# Fitting a minibinder to a Bradyrhizobium DUF6894 protein

The target is a DUF6894 domain-containing protein from Bradyrhizobium, or possibly one domain of it: MPIFYFDLRDGDAISVDEVGMRLPGLAPARDLAMQVLNSFATQAEGNPQKSYLCEMIIEVRDEKGNVSEVTRRRPTRH

The starting design is a 77-residue minibinder: MRTVKVEIFSLRDVLELAKQGPVQIETDYGYIIAESVEKDDKIYLTIEFYKDNTLFLTLYLVFTKKGRLTKGTIQAA

In silico complex, binder last:
Amino acid sequence: MPIFYFDLRDGDAISVDEVGMRLPGLAPARDLAMQVLNSFATQAEGNPQKSYLCEMIIEVRDEKGNVSEVTRRRPTRH
Amino acid sequence: MRTVKVEIFSLRDVLELAKQGPVQIETDYGYIIAESVEKDDKIYLTIEFYKDNTLFLTLYLVFTKKGRLTKGTIQAA
Repeated sequence: MPIFYFDLRDGDAISVDEVGMRLPGLAPARDLAMQVLNSFATQAEGNPQKSYLCEMIIEVRDEKGNVSEVTRRRPTRH
Repeated sequence: MRTVKVEIFSLRDVLELAKQGPVQIETDYGYIIAESVEKDDKIYLTIEFYKDNTLFLTLYLVFTKKGRLTKGTIQAA
């Protein structure tokens, strides 16, 4: 089962995860990261532009160094 | 343990609340329980995340005495 690392960015502070967690794939890892971010999401209720005030970003990193960024703010264009 | 519903903008906000003793912070999606311990010029913050009254994740954080985040890890429940 692959290992995923969860690096935390909180403004200009960064916490590098040196332990990691065994998960069956990237999708479960990203889902876990989103659940963490959703726990901090109450601050912008009723004002979508203020949901961006939670500056925390979780970078999900695999053993190969590939990084997948998880944030509450949705990129909305395609 | 006290229970609060306050705006949280950063992990430091959680740390400041936890410095006053164990705290439950209500959120839109559940709640978190935070506790900190100061030891050897560092502050260790533990955050438990609950959804549907079920612990799903624990975050272990280390801060300097001045409150700068230096380490963190996530543990599944």

The site spans a target helix bearing Leu32, Val36 and Phe40, strands bearing Leu8, Asp10, Ser15 and Met56, and nearby loops. It offers greasy side chains, acidic groups and backbone available for hydrogen bonding.

All structures and binding outcomes here are computed, not measured. Each mutant is compared with the current lead, initially the starting design. Residues belong to the binder unless identified as the target's.

## The binder's loops

Ile8 rests against target Phe40. What is the net effect of changing Ile8 to Trp? Essentially none is predicted, so Ile stays. The larger ring lies against target Lys50, Tyr52 and Leu53, while Phe9 takes over at target Phe40. The exchange probably evens out.

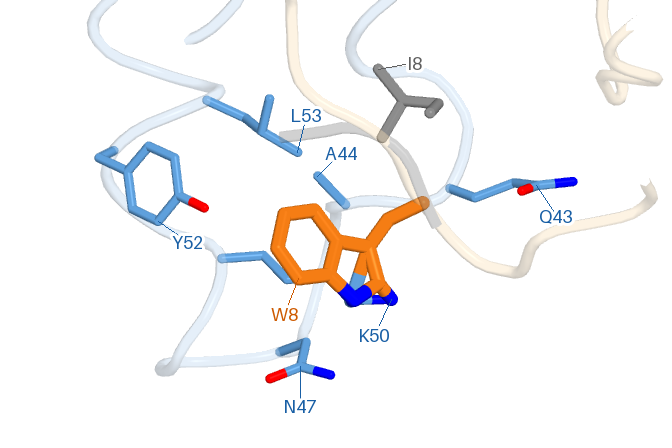
Ile8 to Trp near target Lys50, Tyr52 and Leu53, with the old binder overlaid on the new pose (old side chain gray, new orange, target blue). Here and below, any dashes link polar atoms that lie close in one sampled model; the description keeps to bonds found in a majority of the models.

Val6 only grazes target Thr42. Does Val6 to Ser make the binder stick better? No, predicted binding stays roughly where it was, and the lead stands. Serine finds no lasting partner, suggesting that this position contributes little.

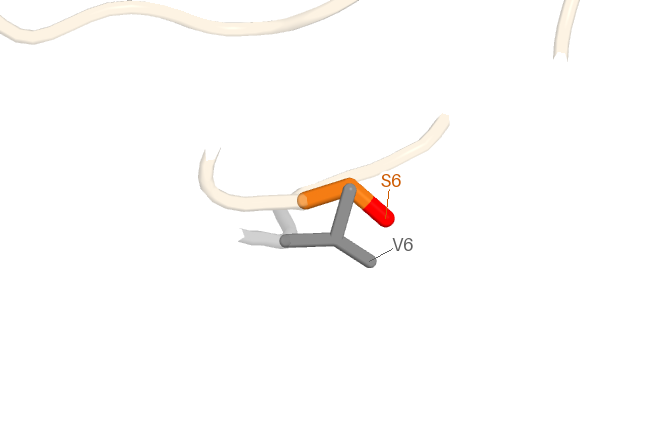
Val6 to Ser, with no target residue close enough to draw.

Glu7 has no stable contact with the target. Is Glu7 to Lys likely to make the binder stickier? No, binding is expected to be about the same, and Glu remains. Lysine meets target Ala41 and forms a salt bridge with target Glu45. Such pairs often earn little in competition with water, which may be the case here.

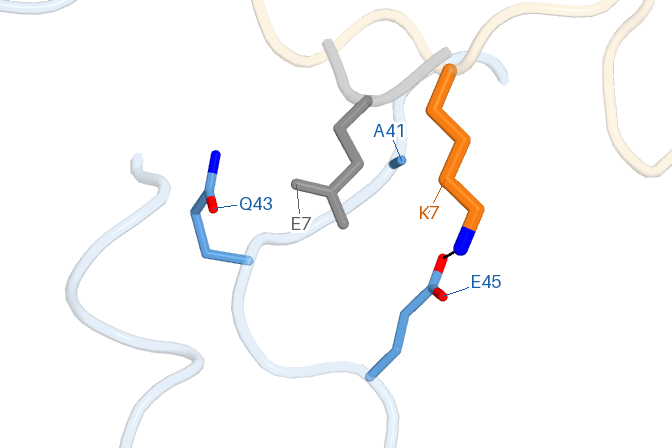
Glu7 to Lys beside target Ala41, Gln43 and Glu45.

Asp28, in another loop, brushes target Thr42. Would changing Asp28 to Phe cost the binder its grip? No, the predicted grip tightens, and this mutant becomes the current lead. Phe28 settles against target Ala41, and their backbones form a hydrogen bond, as do those of Thr70 and target Val16. A ring is easier to remove from water than a charge, which may help the loop lie against the target.

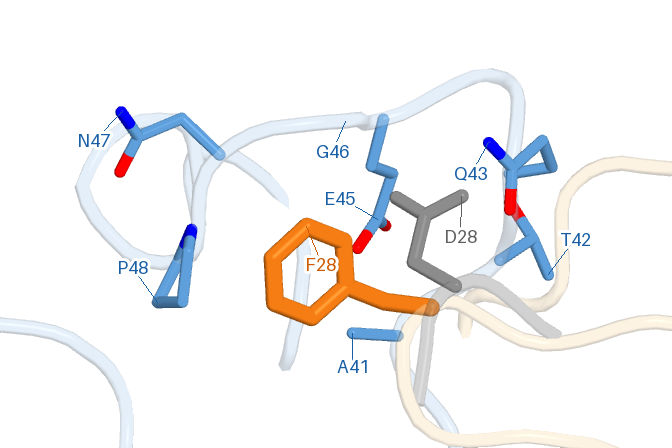
Asp28 to Phe near target Ala41, Thr42 and Gln43.

Next door, Thr27 sits against target Ser39. Is Thr27 to Tyr a neutral change? No, it is predicted to be highly detrimental and is dropped. The mutant cannot be placed reliably on the target, so its contacts are unknown. Tyrosine may simply be too large this close to the target helix.

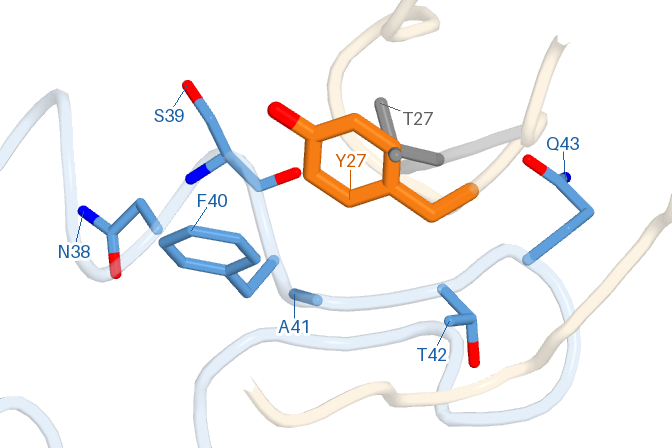
Thr27 to Tyr, overlaid on the earlier pose, near target Asn38, Ser39 and Phe40.

## The binder's first helix and its strands

Leu11, on the first helix, touches target Asp10, Phe40 and Met56, and its backbone hydrogen bonds to that aspartate. Is binding tighter, looser or the same with Leu11 to Tyr? Much looser, by prediction, so Leu stays. Tyrosine keeps those neighbors and hydrogen bonds to target Asp10, but the binder shifts and Phe28 loses hold of target Ala41. The hydroxyl's added reach and polarity may be hard to accommodate in this largely greasy spot.

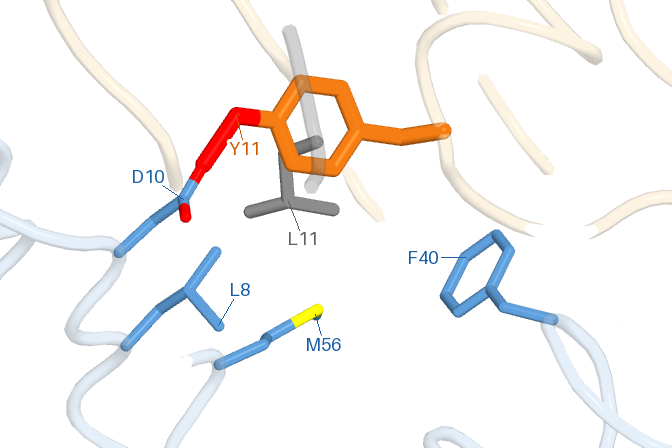
Leu11 to Tyr among target Leu8, Asp10, Phe40 and Met56.

On the sixth strand, Thr70 pairs its backbone with target Val16, while Thr73 hydrogen bonds to target Asp17 and touches target Val19. What is the net effect of Thr70 to Leu with Thr73 to Ser? A predicted loss in binding, so neither is kept. Leu70 only skims target Ile14, and Ser73 retains target Val19, but both hydrogen bonds vanish, as does a salt bridge from Lys71 to target Glu18. The strand seems less well fastened, though either mutation could be responsible.

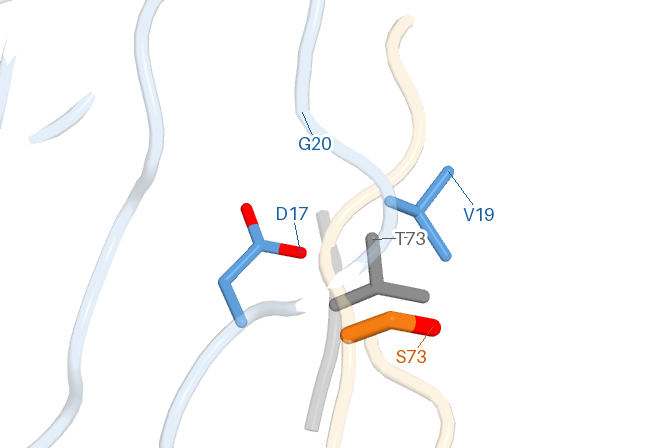
Thr73 to Ser beside target Asp17, Val19 and Gly20.

Phe49, on the fourth strand, presses against target Ser39 and Phe40. Does Phe49 to Leu help the binder stick? Yes, predicted binding improves, making this the current lead. Leucine keeps those contacts and adds target Val36, which Leu59 now reaches too. A smaller hydrophobic side chain probably lets the sheet sit more snugly on the target helix.

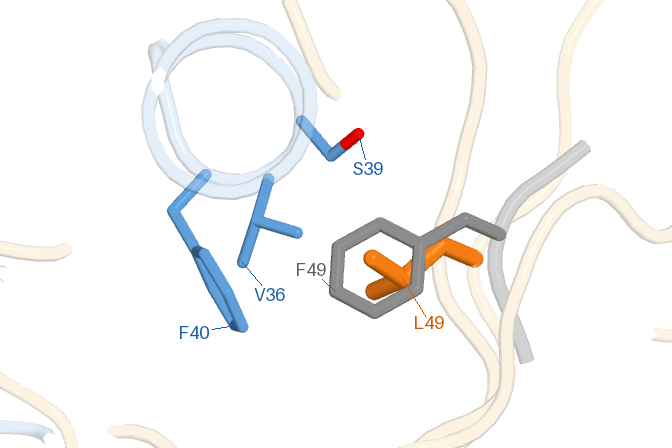
Phe49 to Leu facing target Val36, Ser39 and Phe40.

Leu57, on the fifth strand, leans on target Leu32. Is Leu57 to Ala likely to give a stickier binder? Yes, it is predicted to be stickier and takes the lead. Alanine hardly reaches target Leu32, but Phe56 now meets that residue, Gln75 hydrogen bonds to the backbone of target Gly20, and Ala76 touches target Met21. Removing bulk may let the neighbors close in.

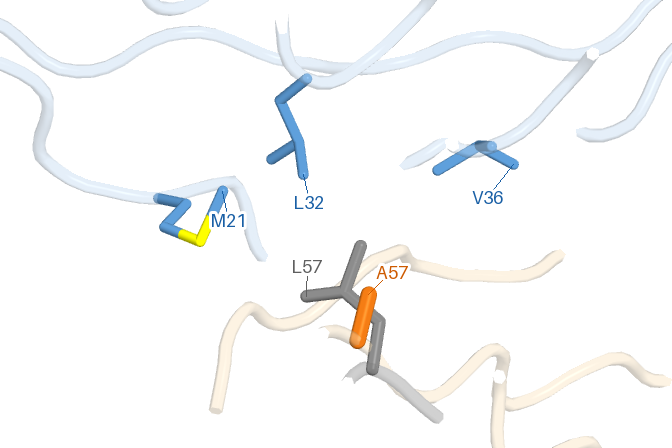
Leu57 to Ala near target Met21, Leu32 and Val36.

Back on the helix, Leu11 now touches target Asp10, Phe40, Leu53 and Met56. Would Leu11 to Lys loosen the grip? Yes, the modelled grip loosens, and the lead is unchanged. Lysine forms a salt bridge with target Asp10 and meets target Tyr52, but leaves leucine's hydrophobic partners behind. The charge pair apparently cannot repay that loss.

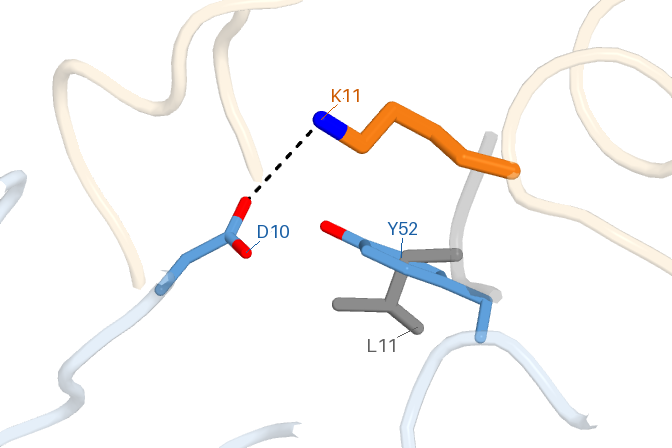
Leu11 to Lys with target Asp10 and Tyr52, the old binder overlaid on the new pose.

In the sheet, Leu61 lightly contacts target Leu8 and Ser15, and Thr70 now just skims target Ile14, Ser15 and Val16. Is Leu61 to Met with Thr70 to Arg neutral? Yes, about neutral in the prediction, and neither is carried forward. Met61 grazes target Ser15 and Arg70 grazes target Ile14, so both probably remain too peripheral to matter.

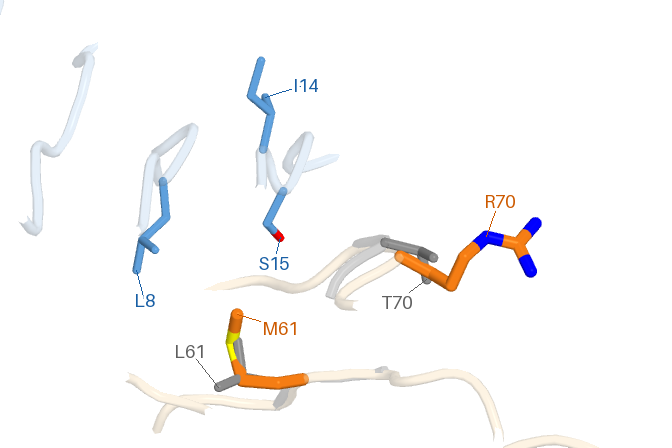
Leu61 to Met and Thr70 to Arg near target Leu8, Ile14 and Ser15.

## Around target Phe40 and Met56

Leu49 nestles among target Val36, Ser39 and Phe40. What is the verdict on Leu49 to Arg: tighter, looser or the same? Far looser, according to the prediction, so Leu remains. No trustworthy bound arrangement emerges. The likely trouble is burying a long, charged side chain against a mostly nonpolar surface.

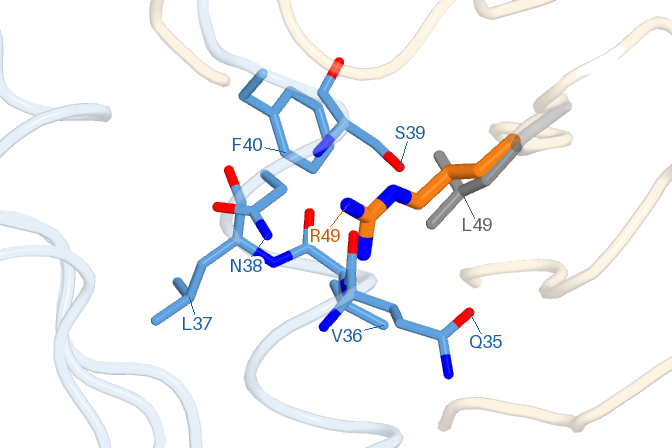
Leu49 to Arg, overlaid on the earlier pose, facing target Val36, Ser39 and Phe40.

Leu11 still contacts target Asp10, Phe40, Leu53 and Met56, while Phe56 on the fifth strand covers target Leu32 and Gln35. What is the net effect of Leu11 to Phe with Phe56 to Ile? A predicted gain, and the pair joins the current lead. Phe11 keeps all of leucine's partners except target Leu53, and Ile56 retains target Gln35. Phe9 picks up target Leu53 and Cys54, plus a backbone hydrogen bond with target Glu55. A ring without tyrosine's hydroxyl may fill the space at position 11 well, but neither mutation can be credited alone.

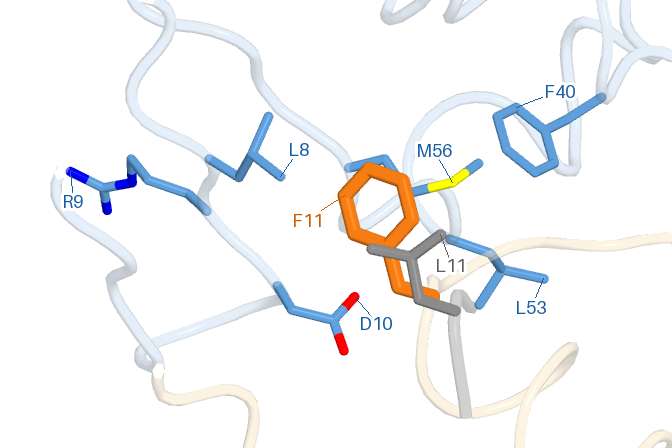
Leu11 to Phe among target Asp10, Phe40, Leu53 and Met56.

Ile47, on the fourth strand, touches target Phe40. Does Ile47 to Met make the binder hold on better? No, computed binding hardly moves, and Ile stays. Methionine meets the same ring, although Leu59 loses touch with it. Either hydrophobic side chain seems adequate.

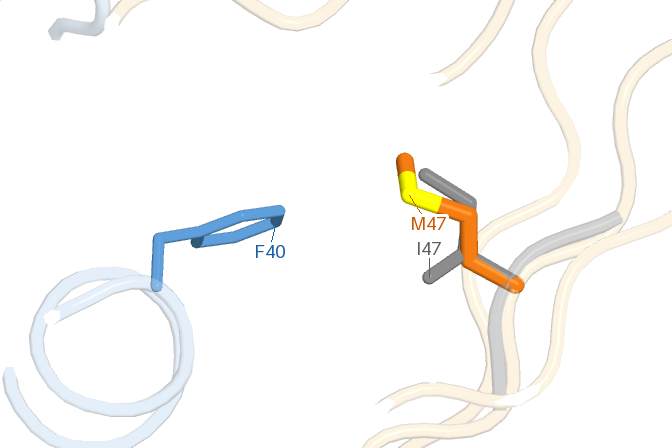
Ile47 to Met beside target Phe40.

The loop residue Phe9 lies against target Lys50, Leu53 and Cys54 and pairs its backbone with target Glu55. Is Phe9 to Arg likely to add stickiness? No, it is expected to change little, so the lead stands. Arginine keeps the backbone bond and the contact with target Leu53, suggesting that the ring itself is dispensable.

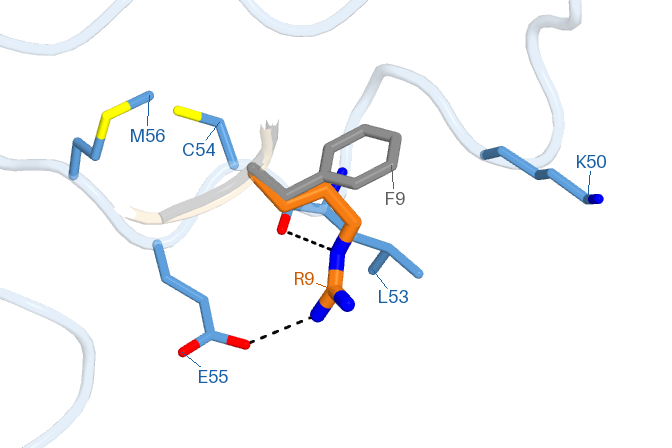
Phe9 to Arg near target Lys50, Leu53, Cys54 and Glu55.

Phe11 sits against target Asp10, Phe40 and Met56, and Phe28 lies along target Thr42, Gln43 and Ala44. Would the binder lose grip with Phe11 to Leu and Phe28 to Asp together? Yes, its predicted grip loosens, so both phenylalanines stay. Leu11 keeps the same partners, and Asp28 still makes the backbone bond to target Ala41, so that bond does not require a ring. However, Ile8 leaves target Phe40, and Phe9 loses target Cys54 and Glu55. Those losses may explain the result, though the two mutations' effects cannot be separated.

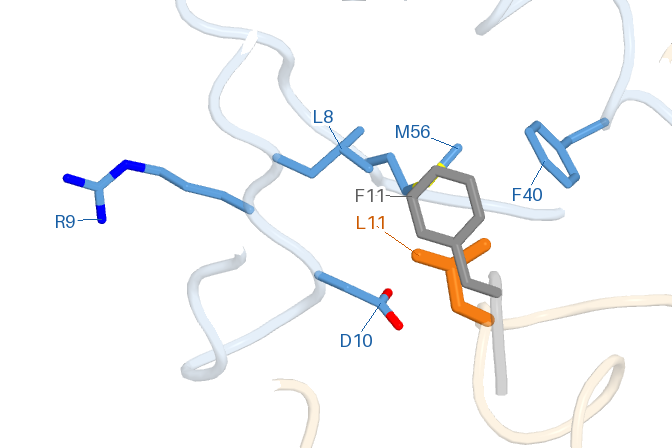
Phe11 to Leu among target Leu8, Asp10, Phe40 and Met56.

## The whole interface

The best design overall is: MRTVKVEIFSFRDVLELAKQGPVQIETFYGYIIAESVEKDDKIYLTIELYKDNTLIATLYLVFTKKGRLTKGTIQAA

It carries Leu11 to Phe, Asp28 to Phe, Phe49 to Leu, Phe56 to Ile and Leu57 to Ala. It is predicted to bind far better than the start, with a confidently modelled interface.

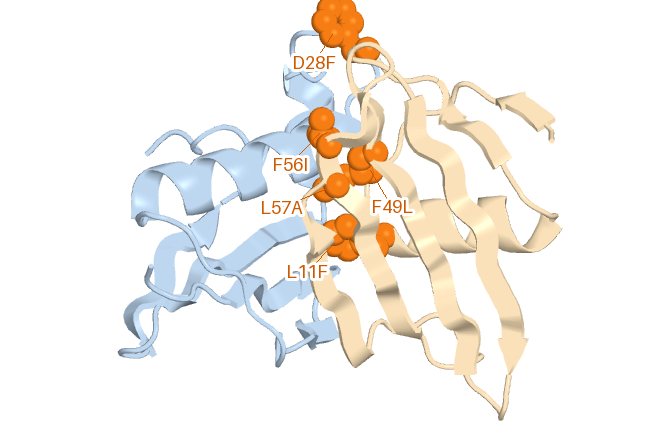
The final complex, with the target pale blue, the binder pale orange and side chains that differ from the start as orange spheres.

The predictions favor a hydrophobic cluster around target Phe40, supplied by binder positions 8, 11, 14, 32, 47, 49 and 59. Position 11 suits a nonpolar side chain, with Phe in the best combination, and a backbone hydrogen bond to target Asp10. Facing the target helix, smaller side chains do well: Leu at 49 and Ala at 57. The loop favors Phe over Asp at 28, and the sixth strand appears to benefit from keeping its polar links to the target stretch from Ser15 to Glu18.

The same predictions argue against Lys or Tyr at 11, Arg at 49, Tyr at 27, and Leu70 combined with Ser73. The substitutions at positions 6 through 9 make little difference, and a new salt bridge alone is no promise of tighter predicted binding.